User: I have a 92-residue minibinder and its target, an HD domain-containing protein from Eubacteriales.

Target sequence: MKNTNKLFLNQDYQNYLERIKKHEETREFCHHDLAHFLDVARIATIKSLEAQMSIPRDLIYTTALLHDIGRFVQYEDKTPHEVASHRLAISLLEPLDFTSDEKELILDAILNHRNPDTKGFSYIFYESDKLSRECLCCPVEQKCDWSLQKKNLLIGY

Starting binder: GRERERERERRRERKARRFRSYINFLKEYAKDYPDELDEQLIEFIVWFMELGYRPGRGVFSLEEVERAFYEAFADDPRMQRLIEAARARVRR

Co-folded model of the target and the binder:
Amino acid sequence: MKNTNKLFLNQDYQNYLERIKKHEETREFCHHDLAHFLDVARIATIKSLEAQMSIPRDLIYTTALLHDIGRFVQYEDKTPHEVASHRLAISLLEPLDFTSDEKELILDAILNHRNPDTKGFSYIFYESDKLSRECLCCPVEQKCDWSLQKKNLLIGY
Amino acid sequence: GRERERERERRRERKARRFRSYINFLKEYAKDYPDELDEQLIEFIVWFMELGYRPGRGVFSLEEVERAFYEAFADDPRMQRLIEAARARVRR
């Protein structure tokens, strides 16, 4: 987890996390915090292993830590967070020790993490983000207006 | 030498894949963004044109990038307007 921890300790990354937290202080529903990111990472790792992909866990966790980091941009100027996260990730990946092909894999998964028509690792990551919803443990589940198909009301990961 | 030629070819292939990935993202997902996000979508297209059109040898010119966008969205008048707006902003 060398690259994942280097990213986590990056001061810009920490600043972006804090800005998301401030925008979400009064949010009653799902928060976009490190706990969420780590849930996505764990599910994506399980699914990658089940699909017999040779993708390093460090890469998967780095993708997860980055995928929603642009949420503060969306709160501030309406840019979709997948687009904002992708742009921030280009800068945040630069000091990390990934190959160019690995960086493109990470960036594609971030840009497409809400796109159901994506393929390969990006699709596994898309699914993992959807499966990370903690609806079984959500204290406001009864107030949530998501459809039954969107909610995770059975144990799957 | 051979190693430098292979590296240039790999770089060209990476740029081509990245270009297709951005086109696919626009076609498969971003086309459904509501109209109030048109400015943010234009800015993304501008950024992509400026980053991706910077052709090394054997890579895309700005004209090739523009043509690929217009061909990909021939049946999408909204995207054509946004691409035209983005083109007007791209530095040369």
């Amino acid at each position: 987890m060398k690259n994942t921890n280097k990213l986590f300790l990056n001061q810009d990354y920490q600043n972006y996390l804090e800005r998301i937290k401030k925008h979400e202080e009064t949010r009653e529903f799902c928060h976009h915090d490190l706990a969420h990111f780590l849930d996505v990472a764990r599910i994506a790792t399980i699914k990658s292993l089940e699909a017999q992909m040779s993708i390093p866990r460090d890469l998967i966790y780095t993708t997860a830590l980055l995928h929603d980091i642009g949420r503060f941009v969306q709160y501030e100027d309406k840019t979709p967070h997948e687009v904002a996260s992708h742009r921030l990730a280009i800068s945040l990946l630069e000091p990390l020790d990934f190959t160019s092909d690995e960086k493109e894999l990470i960036l594609d998964a971030i840009l497409n993490h809400r796109n159901p028509d994506t393929k390969g690792f990006s699709y596994i990551f898309y699914e993992s983000d959807k499966l990370s919803r903690e609806c079984l443990c959500c204290p406001v589940e009864q107030k949530c207006d998501w459809s039954l198909q969107k909610k995770n009301l059975l144990i799957g990961y | 030498g051979r190693e430098r030629e292979r590296e240039r070819e790999r770089r060209r292939e990476r740029k081509a894949r990245r270009f297709r990935s951005y086109i696919n993202f626009l076609k498969e997902y971003a086309k459904d963004y509501p109209d109030e996000l048109d400015e943010q979508l234009i800015e993304f297209i501008v950024w992509f044109m400026e980053l991706g059109y910077r052709p090394g040898r054997g890579v895309f010119s700005l004209e090739e990038v523009e043509r690929a966008f217009y061909e990909a969205f021939a049946d999408d008048p909204r995207m054509q307007r946004l691409i035209e707006a983005a083109r007007a902003r791209v530095r040369r």

How does the binder sit on the target?

Expert: The predictions find no reliable placement for it, so there are no starting contacts to describe. All structures and outcomes here come from computation, and none from experiment.

User: The first step is Y33H. What does it do?

Expert: Y33H scores below the starting design, which remains the running best. The replacement puts a smaller, more polar ring in a binder loop. Neither version docks convincingly, so contacts cannot explain the drop.

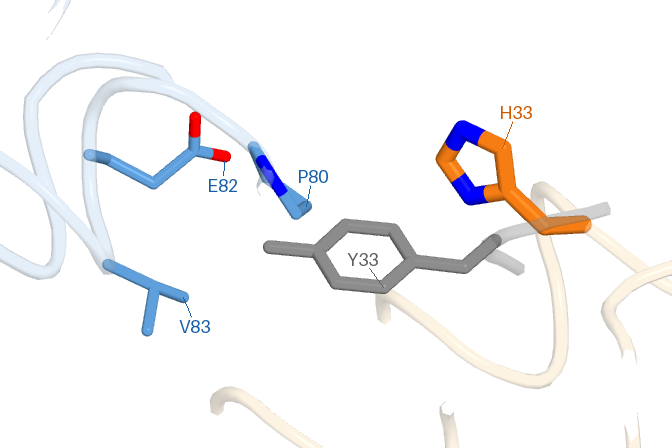
Y33H near target Pro80, Glu82 and Val83, with the old side chain in gray, the new one in orange and target residues in blue. Dashes in these pictures mark polar contacts in a single prediction; some don't hold up in repeat predictions, and the text doesn't count them.

User: What about Q40R?

Expert: With Q40R, computed binding goes down, and the starting design stays. A neutral amide in the binder's second helix becomes a longer, positively charged side chain, but the placement is still too uncertain to say why that hurts.

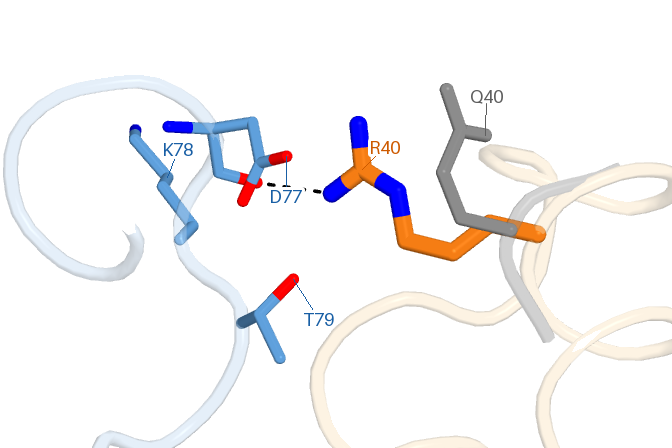
Q40R near target Asp77, Lys78 and Thr79, with the old binder laid onto the new pose.

User: And E28S together with A85R?

Expert: E28S with A85R scores far above the start and becomes the running best. The binder now has a well-defined position, with its first two helices against the target. Ser28, in the first helix, rests against target Asn115, while Arg85, in the fourth, makes no lasting contact.

Removing a long, negative glutamate may ease the approach to this target loop, which also carries Asp117. Arg85 could be helping indirectly, though, and neither replacement is tested alone.

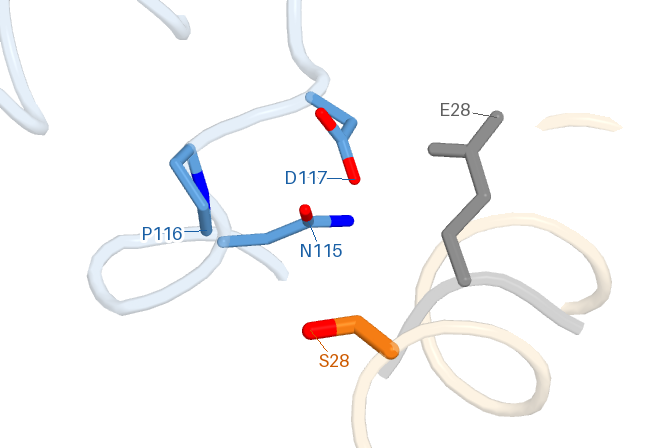
E28S beside target Asn115, Pro116 and Asp117.

User: How does S21D fare on that design?

Expert: S21D sends computed binding sharply down and is not kept. In the running best, Ser21 of the binder's first helix nestles against target Asp108 and hydrogen bonds to both Asp108 and Asn112. With aspartate there, the binder has no dependable placement. The likely reason is that a small hydrogen bond donor gives way to a negative charge right beside another.

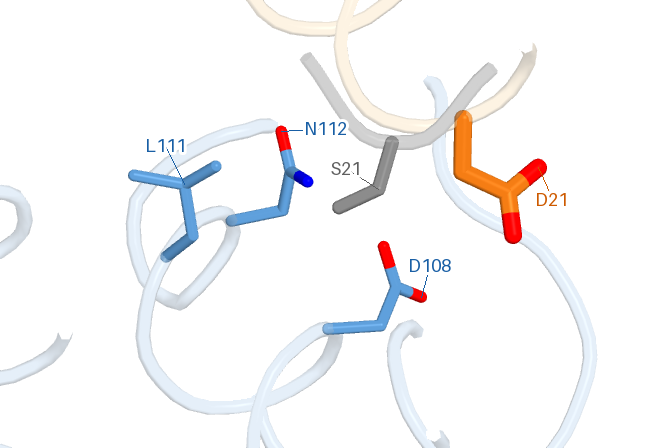
S21D near target Asp108, Leu111 and Asn112, with the variant laid onto the earlier design's pose.

User: What happens with Y33D and Q40R combined?

Expert: Y33D plus Q40R scores below the running best, so both are set aside. Binder Tyr33 only grazes target Arg114, and Asp33 has no persistent contact. Arg40 keeps the hydrogen bond that Gln40 makes to the backbone of target Lys78, and also leans on Lys78 and Pro80. Those added contacts do not explain a decline. Losing the tyrosine may be the cost, but this step cannot separate the two.

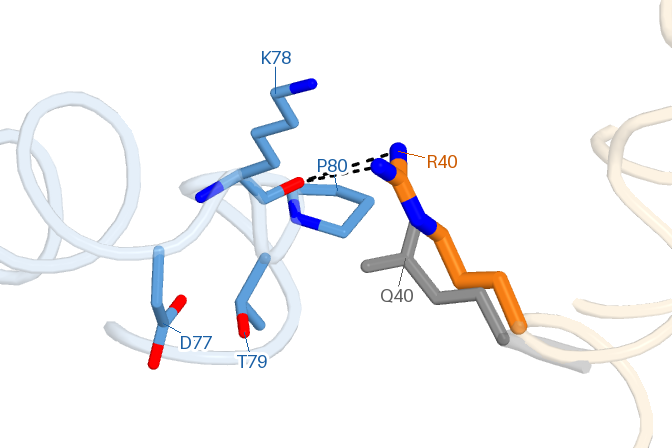
Q40R beside target Asp77, Lys78, Thr79 and Pro80.

User: Next is R14N with F44Q.

Expert: For R14N with F44Q, computed binding goes down steeply, and the running best holds. Binder Arg14, in the first helix, lies along target Ser100, Asp101 and Glu104 and forms a salt bridge with Asp101. Binder Phe44, in the second, covers target Pro80 and Val83. The variant no longer settles in a clear position. Asparagine lacks arginine's charge and reach, and glutamine is a polar substitute on a nonpolar patch, so either could be responsible.

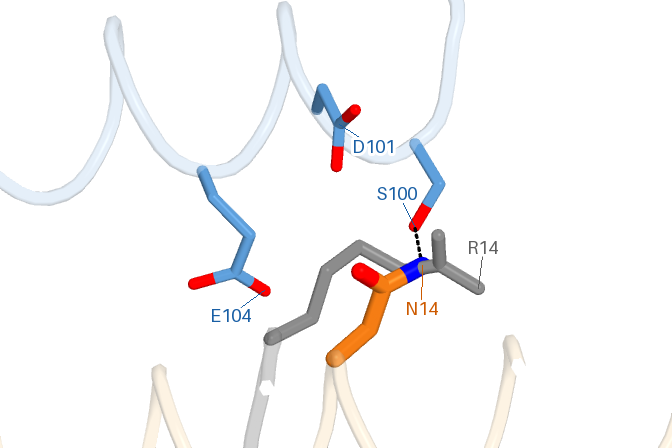
R14N near target Ser100, Asp101 and Glu104.

User: What does W47D do?

Expert: W47D scores far below the running best and is dropped. Trp47, in the binder's second helix, spreads its rings across Val83, His86, Arg87 and Ile90 of a target helix. With aspartate, the predicted docking becomes unreliable. A short, charged side chain probably cannot cover this broad, largely nonpolar surface, even with a target arginine nearby.

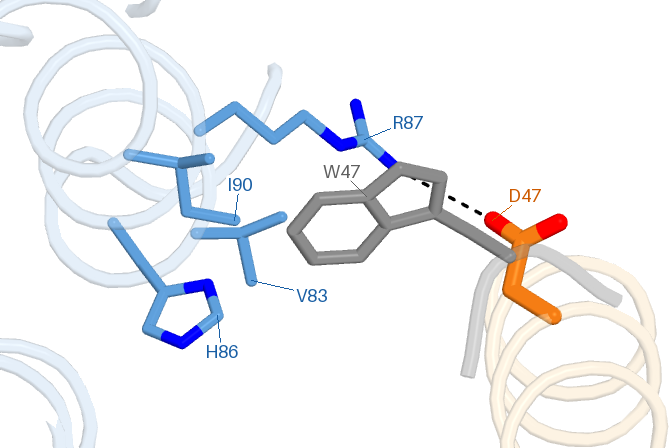
W47D near target Val83, His86, Arg87 and Ile90.

User: And Y22K with E43K?

Expert: Y22K and E43K bring computed binding a long way down, so neither is carried forward. Tyr22, in the binder's first helix, hydrogen bonds to target His86 and presses against His86 and Leu111. Glu43, in the second helix, has no regular partner on the target. The variant cannot be placed with confidence. Losing the tyrosine's ring and hydroxyl is the more obvious suspect, although the charge reversal at 43 may contribute.

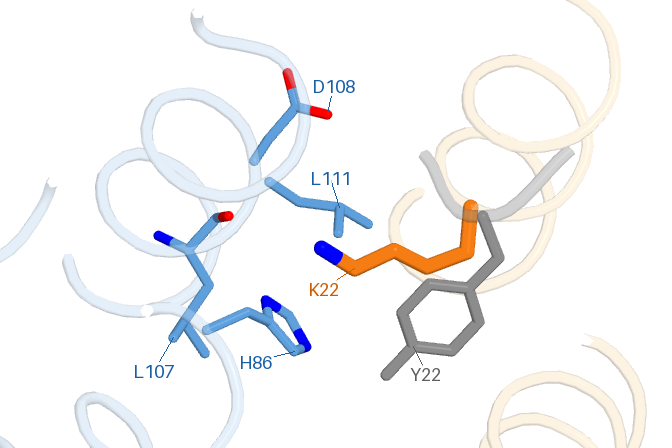
Y22K near target His86, Leu107, Asp108 and Leu111, with the variant laid onto the earlier design's pose.

User: What about Q40R alone, on the current design?

Expert: This time Q40R scores above the running best and takes its place, joining E28S and A85R. Binder Arg40 hydrogen bonds to the backbone of target Lys78 just as Gln40 does, so the contacts do not account for the gain.

The same replacement scores lower on the undocked starting design, which shows that its effect depends on the rest of the binder. It also points to Y33D as the likely liability in the earlier pair.

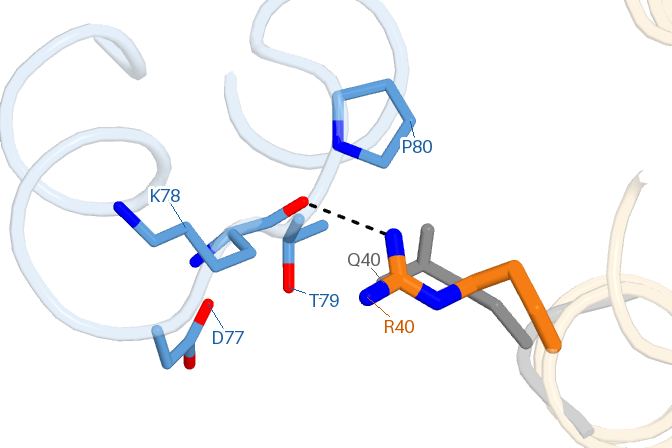
Q40R beside target Asp77, Lys78, Thr79 and Pro80.

User: How do F44V and F48P do together?

Expert: Computed binding goes down with F44V and F48P, and both are discarded. In the binder's second helix, Val44 still reaches target Pro80 but loses Val83, and Pro48 gives up the contact of Phe48 with target Leu111. Farther off, binder Arg14 loses its salt bridge and packing with target Asp101. Smaller side chains presumably leave the nonpolar surface less covered, and proline, which lacks a backbone NH, may also distort the helix.

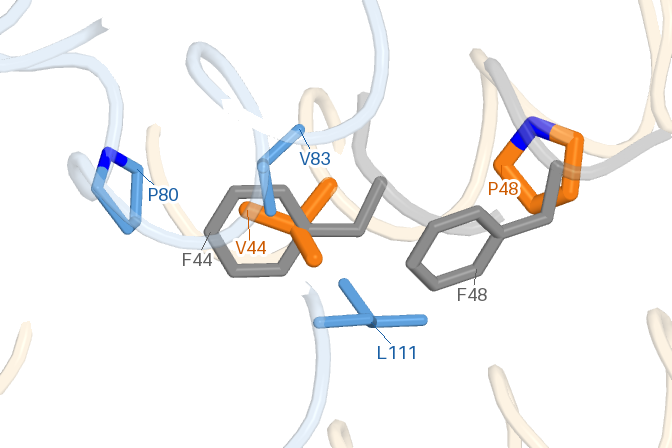
F44V and F48P near target Pro80, Val83 and Leu111.

User: And F48P with R54P?

Expert: The F48P and R54P variant scores far below the running best, which stays. Binder Phe48 normally meets target Leu111, whereas Arg54 sits in a binder loop without a stable target contact. With both prolines, no trustworthy placement emerges. Both variants containing Pro48 fare worse, consistent with a need for an intact helix and a nonpolar side chain there, but F48P is never tested by itself.

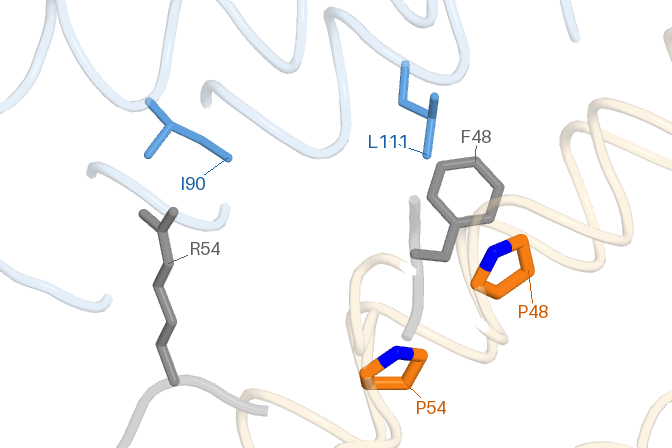
F48P and R54P, shown with target Ile90 and Leu111.

User: What does F44I do?

Expert: F44I makes computed binding go up, giving a new running best. Binder Ile44 touches target Pro80 and Val83, as phenylalanine does, and binder Trp47 picks up its contact with target Ile90 again. The patch evidently does not need an aromatic ring. Isoleucine may fit more compactly and let the neighboring tryptophan settle, while still spanning both target residues, which Val44 does not do in its paired step.

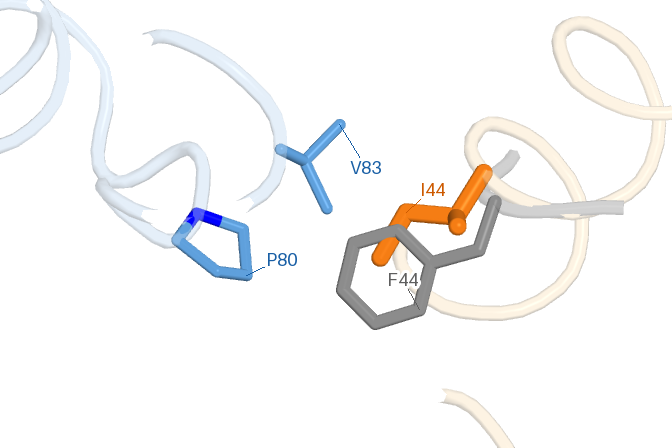
F44I against target Pro80 and Val83.

User: What about W47Y with G56S?

Expert: W47Y with G56S scores about level with the running best, so the design stays as it is. Binder Tyr47 keeps the contacts with target Val83, His86 and Arg87, and adds hydrogen bonds to His86 and the backbone of Arg87. However, it misses Ile90, and binder Tyr22 loses its hydrogen bond and packing with His86. These gains and losses plausibly cancel. Binder loop position 56 has no consistent target contact as either glycine or serine.

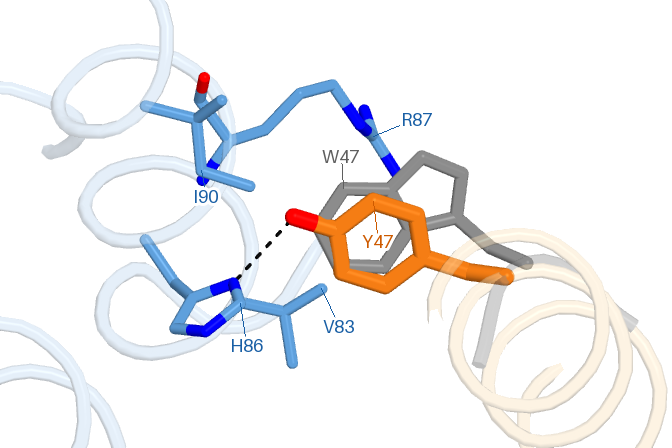
W47Y against target Val83, His86, Arg87 and Ile90.

User: And R17Y with R18Y?

Expert: R17Y and R18Y take computed binding far down and are not retained. In the binder's first helix, Arg17 forms a salt bridge with target Asp101, and Arg18 forms one with Glu104. The tyrosines lose these, with Tyr17 lying against target Lys119 and Tyr18 against Glu104 and Asp108.

Binder Phe25 gains a contact with target Pro80, but binder Arg14 loses target Ser100, and binder Ser21 loses its packing with Asp108 and its backbone hydrogen bond with Asn112. It seems that neutral rings cannot stand in for positive charges on this acidic stretch.

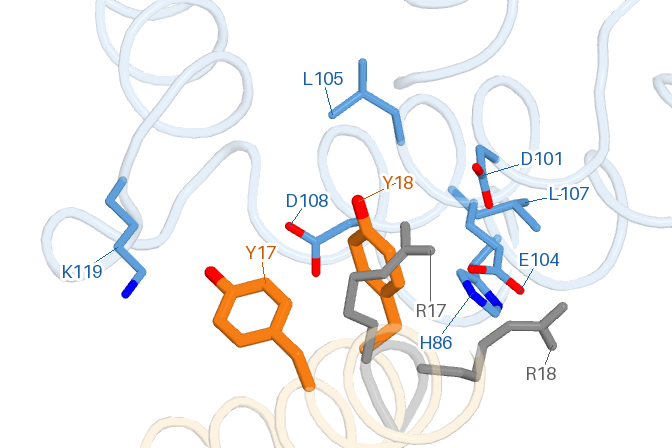
R17Y and R18Y, shown with target His86, Asp101, Glu104, Leu105, Leu107, Asp108 and Lys119.

User: How does Y33S with I44T fare?

Expert: Y33S with I44T scores far below the running best, which is unchanged. Binder Ser33 loses the tyrosine's faint touch on target Arg114. Binder Thr44 lets go of target Pro80 and only brushes Val83, and new contacts from binder Arg40 to target Thr79 and Pro80 do not make up the difference. Threonine branches like isoleucine but is shorter and polar, so it probably covers this patch poorly. Still, every variant that replaces Tyr33 also scores lower, so the blame cannot go to position 44 alone.

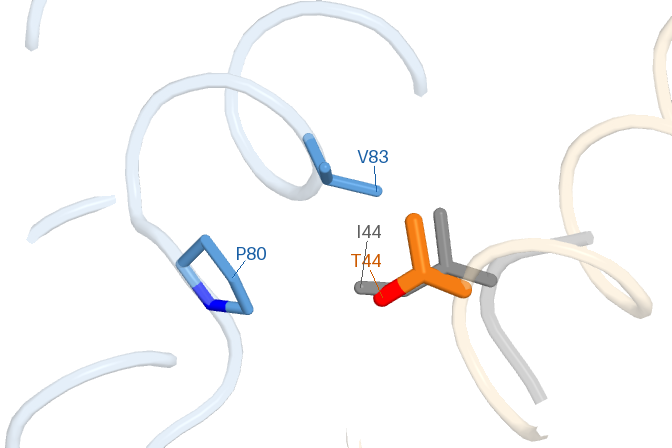
I44T near target Pro80 and Val83.

User: Which design is best overall?

Expert: It is the one carrying E28S, Q40R, F44I and A85R. It scores far above the start and has a confidently predicted interface.

Final sequence: GRERERERERRRERKARRFRSYINFLKSYAKDYPDELDERLIEIIVWFMELGYRPGRGVFSLEEVERAFYEAFADDPRMQRLIERARARVRR

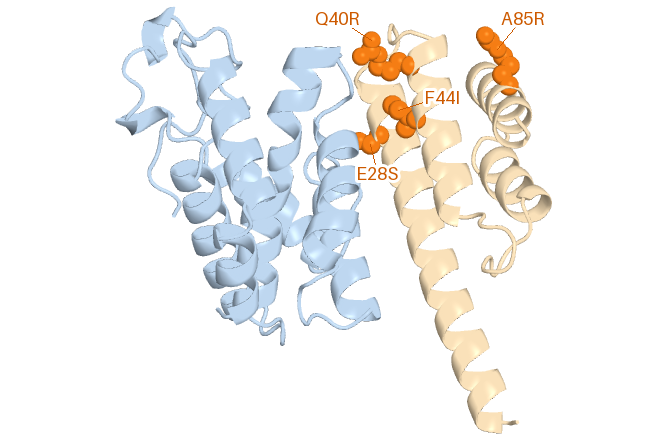
The whole final complex, with the target in pale blue, the binder in pale orange and the side chains that differ from the start as orange spheres.

User: So what does this target want from a binder?

Expert: The predictions favor two helices that match an acidic stretch and an adjoining nonpolar surface. On the binder's first helix, they favor arginines at 14, 17 and 18 facing target Asp101 and Glu104, and a small hydrogen bond donor at 21 for Asp108 and Asn112. Binder Tyr22 meets target His86 and Leu111, and binder Phe25 lies over Glu82, Val83 and Leu111. At the edge, binder Ser28 sits by target Asn115 and binder Lys31 pairs with target Asp117, though neither is tested alone.

On the second helix, they favor arginine at 40 beside target Lys78 once the binder is docked, and isoleucine at 44 over Pro80 and Val83. Position 47 suits a large aromatic side chain along the target helix from Val83 to Ile90, with tyrosine apparently a workable alternative to tryptophan. Binder Phe48 and Leu51 extend the nonpolar cover to target Leu111 and Ile90.

The clearest things to avoid are aspartates at binder positions 21 and 47. Mostly from paired replacements, the predictions also argue against removing the first helix's interface arginines, making 44 polar, putting proline at 48, and giving up Tyr22 or Tyr33.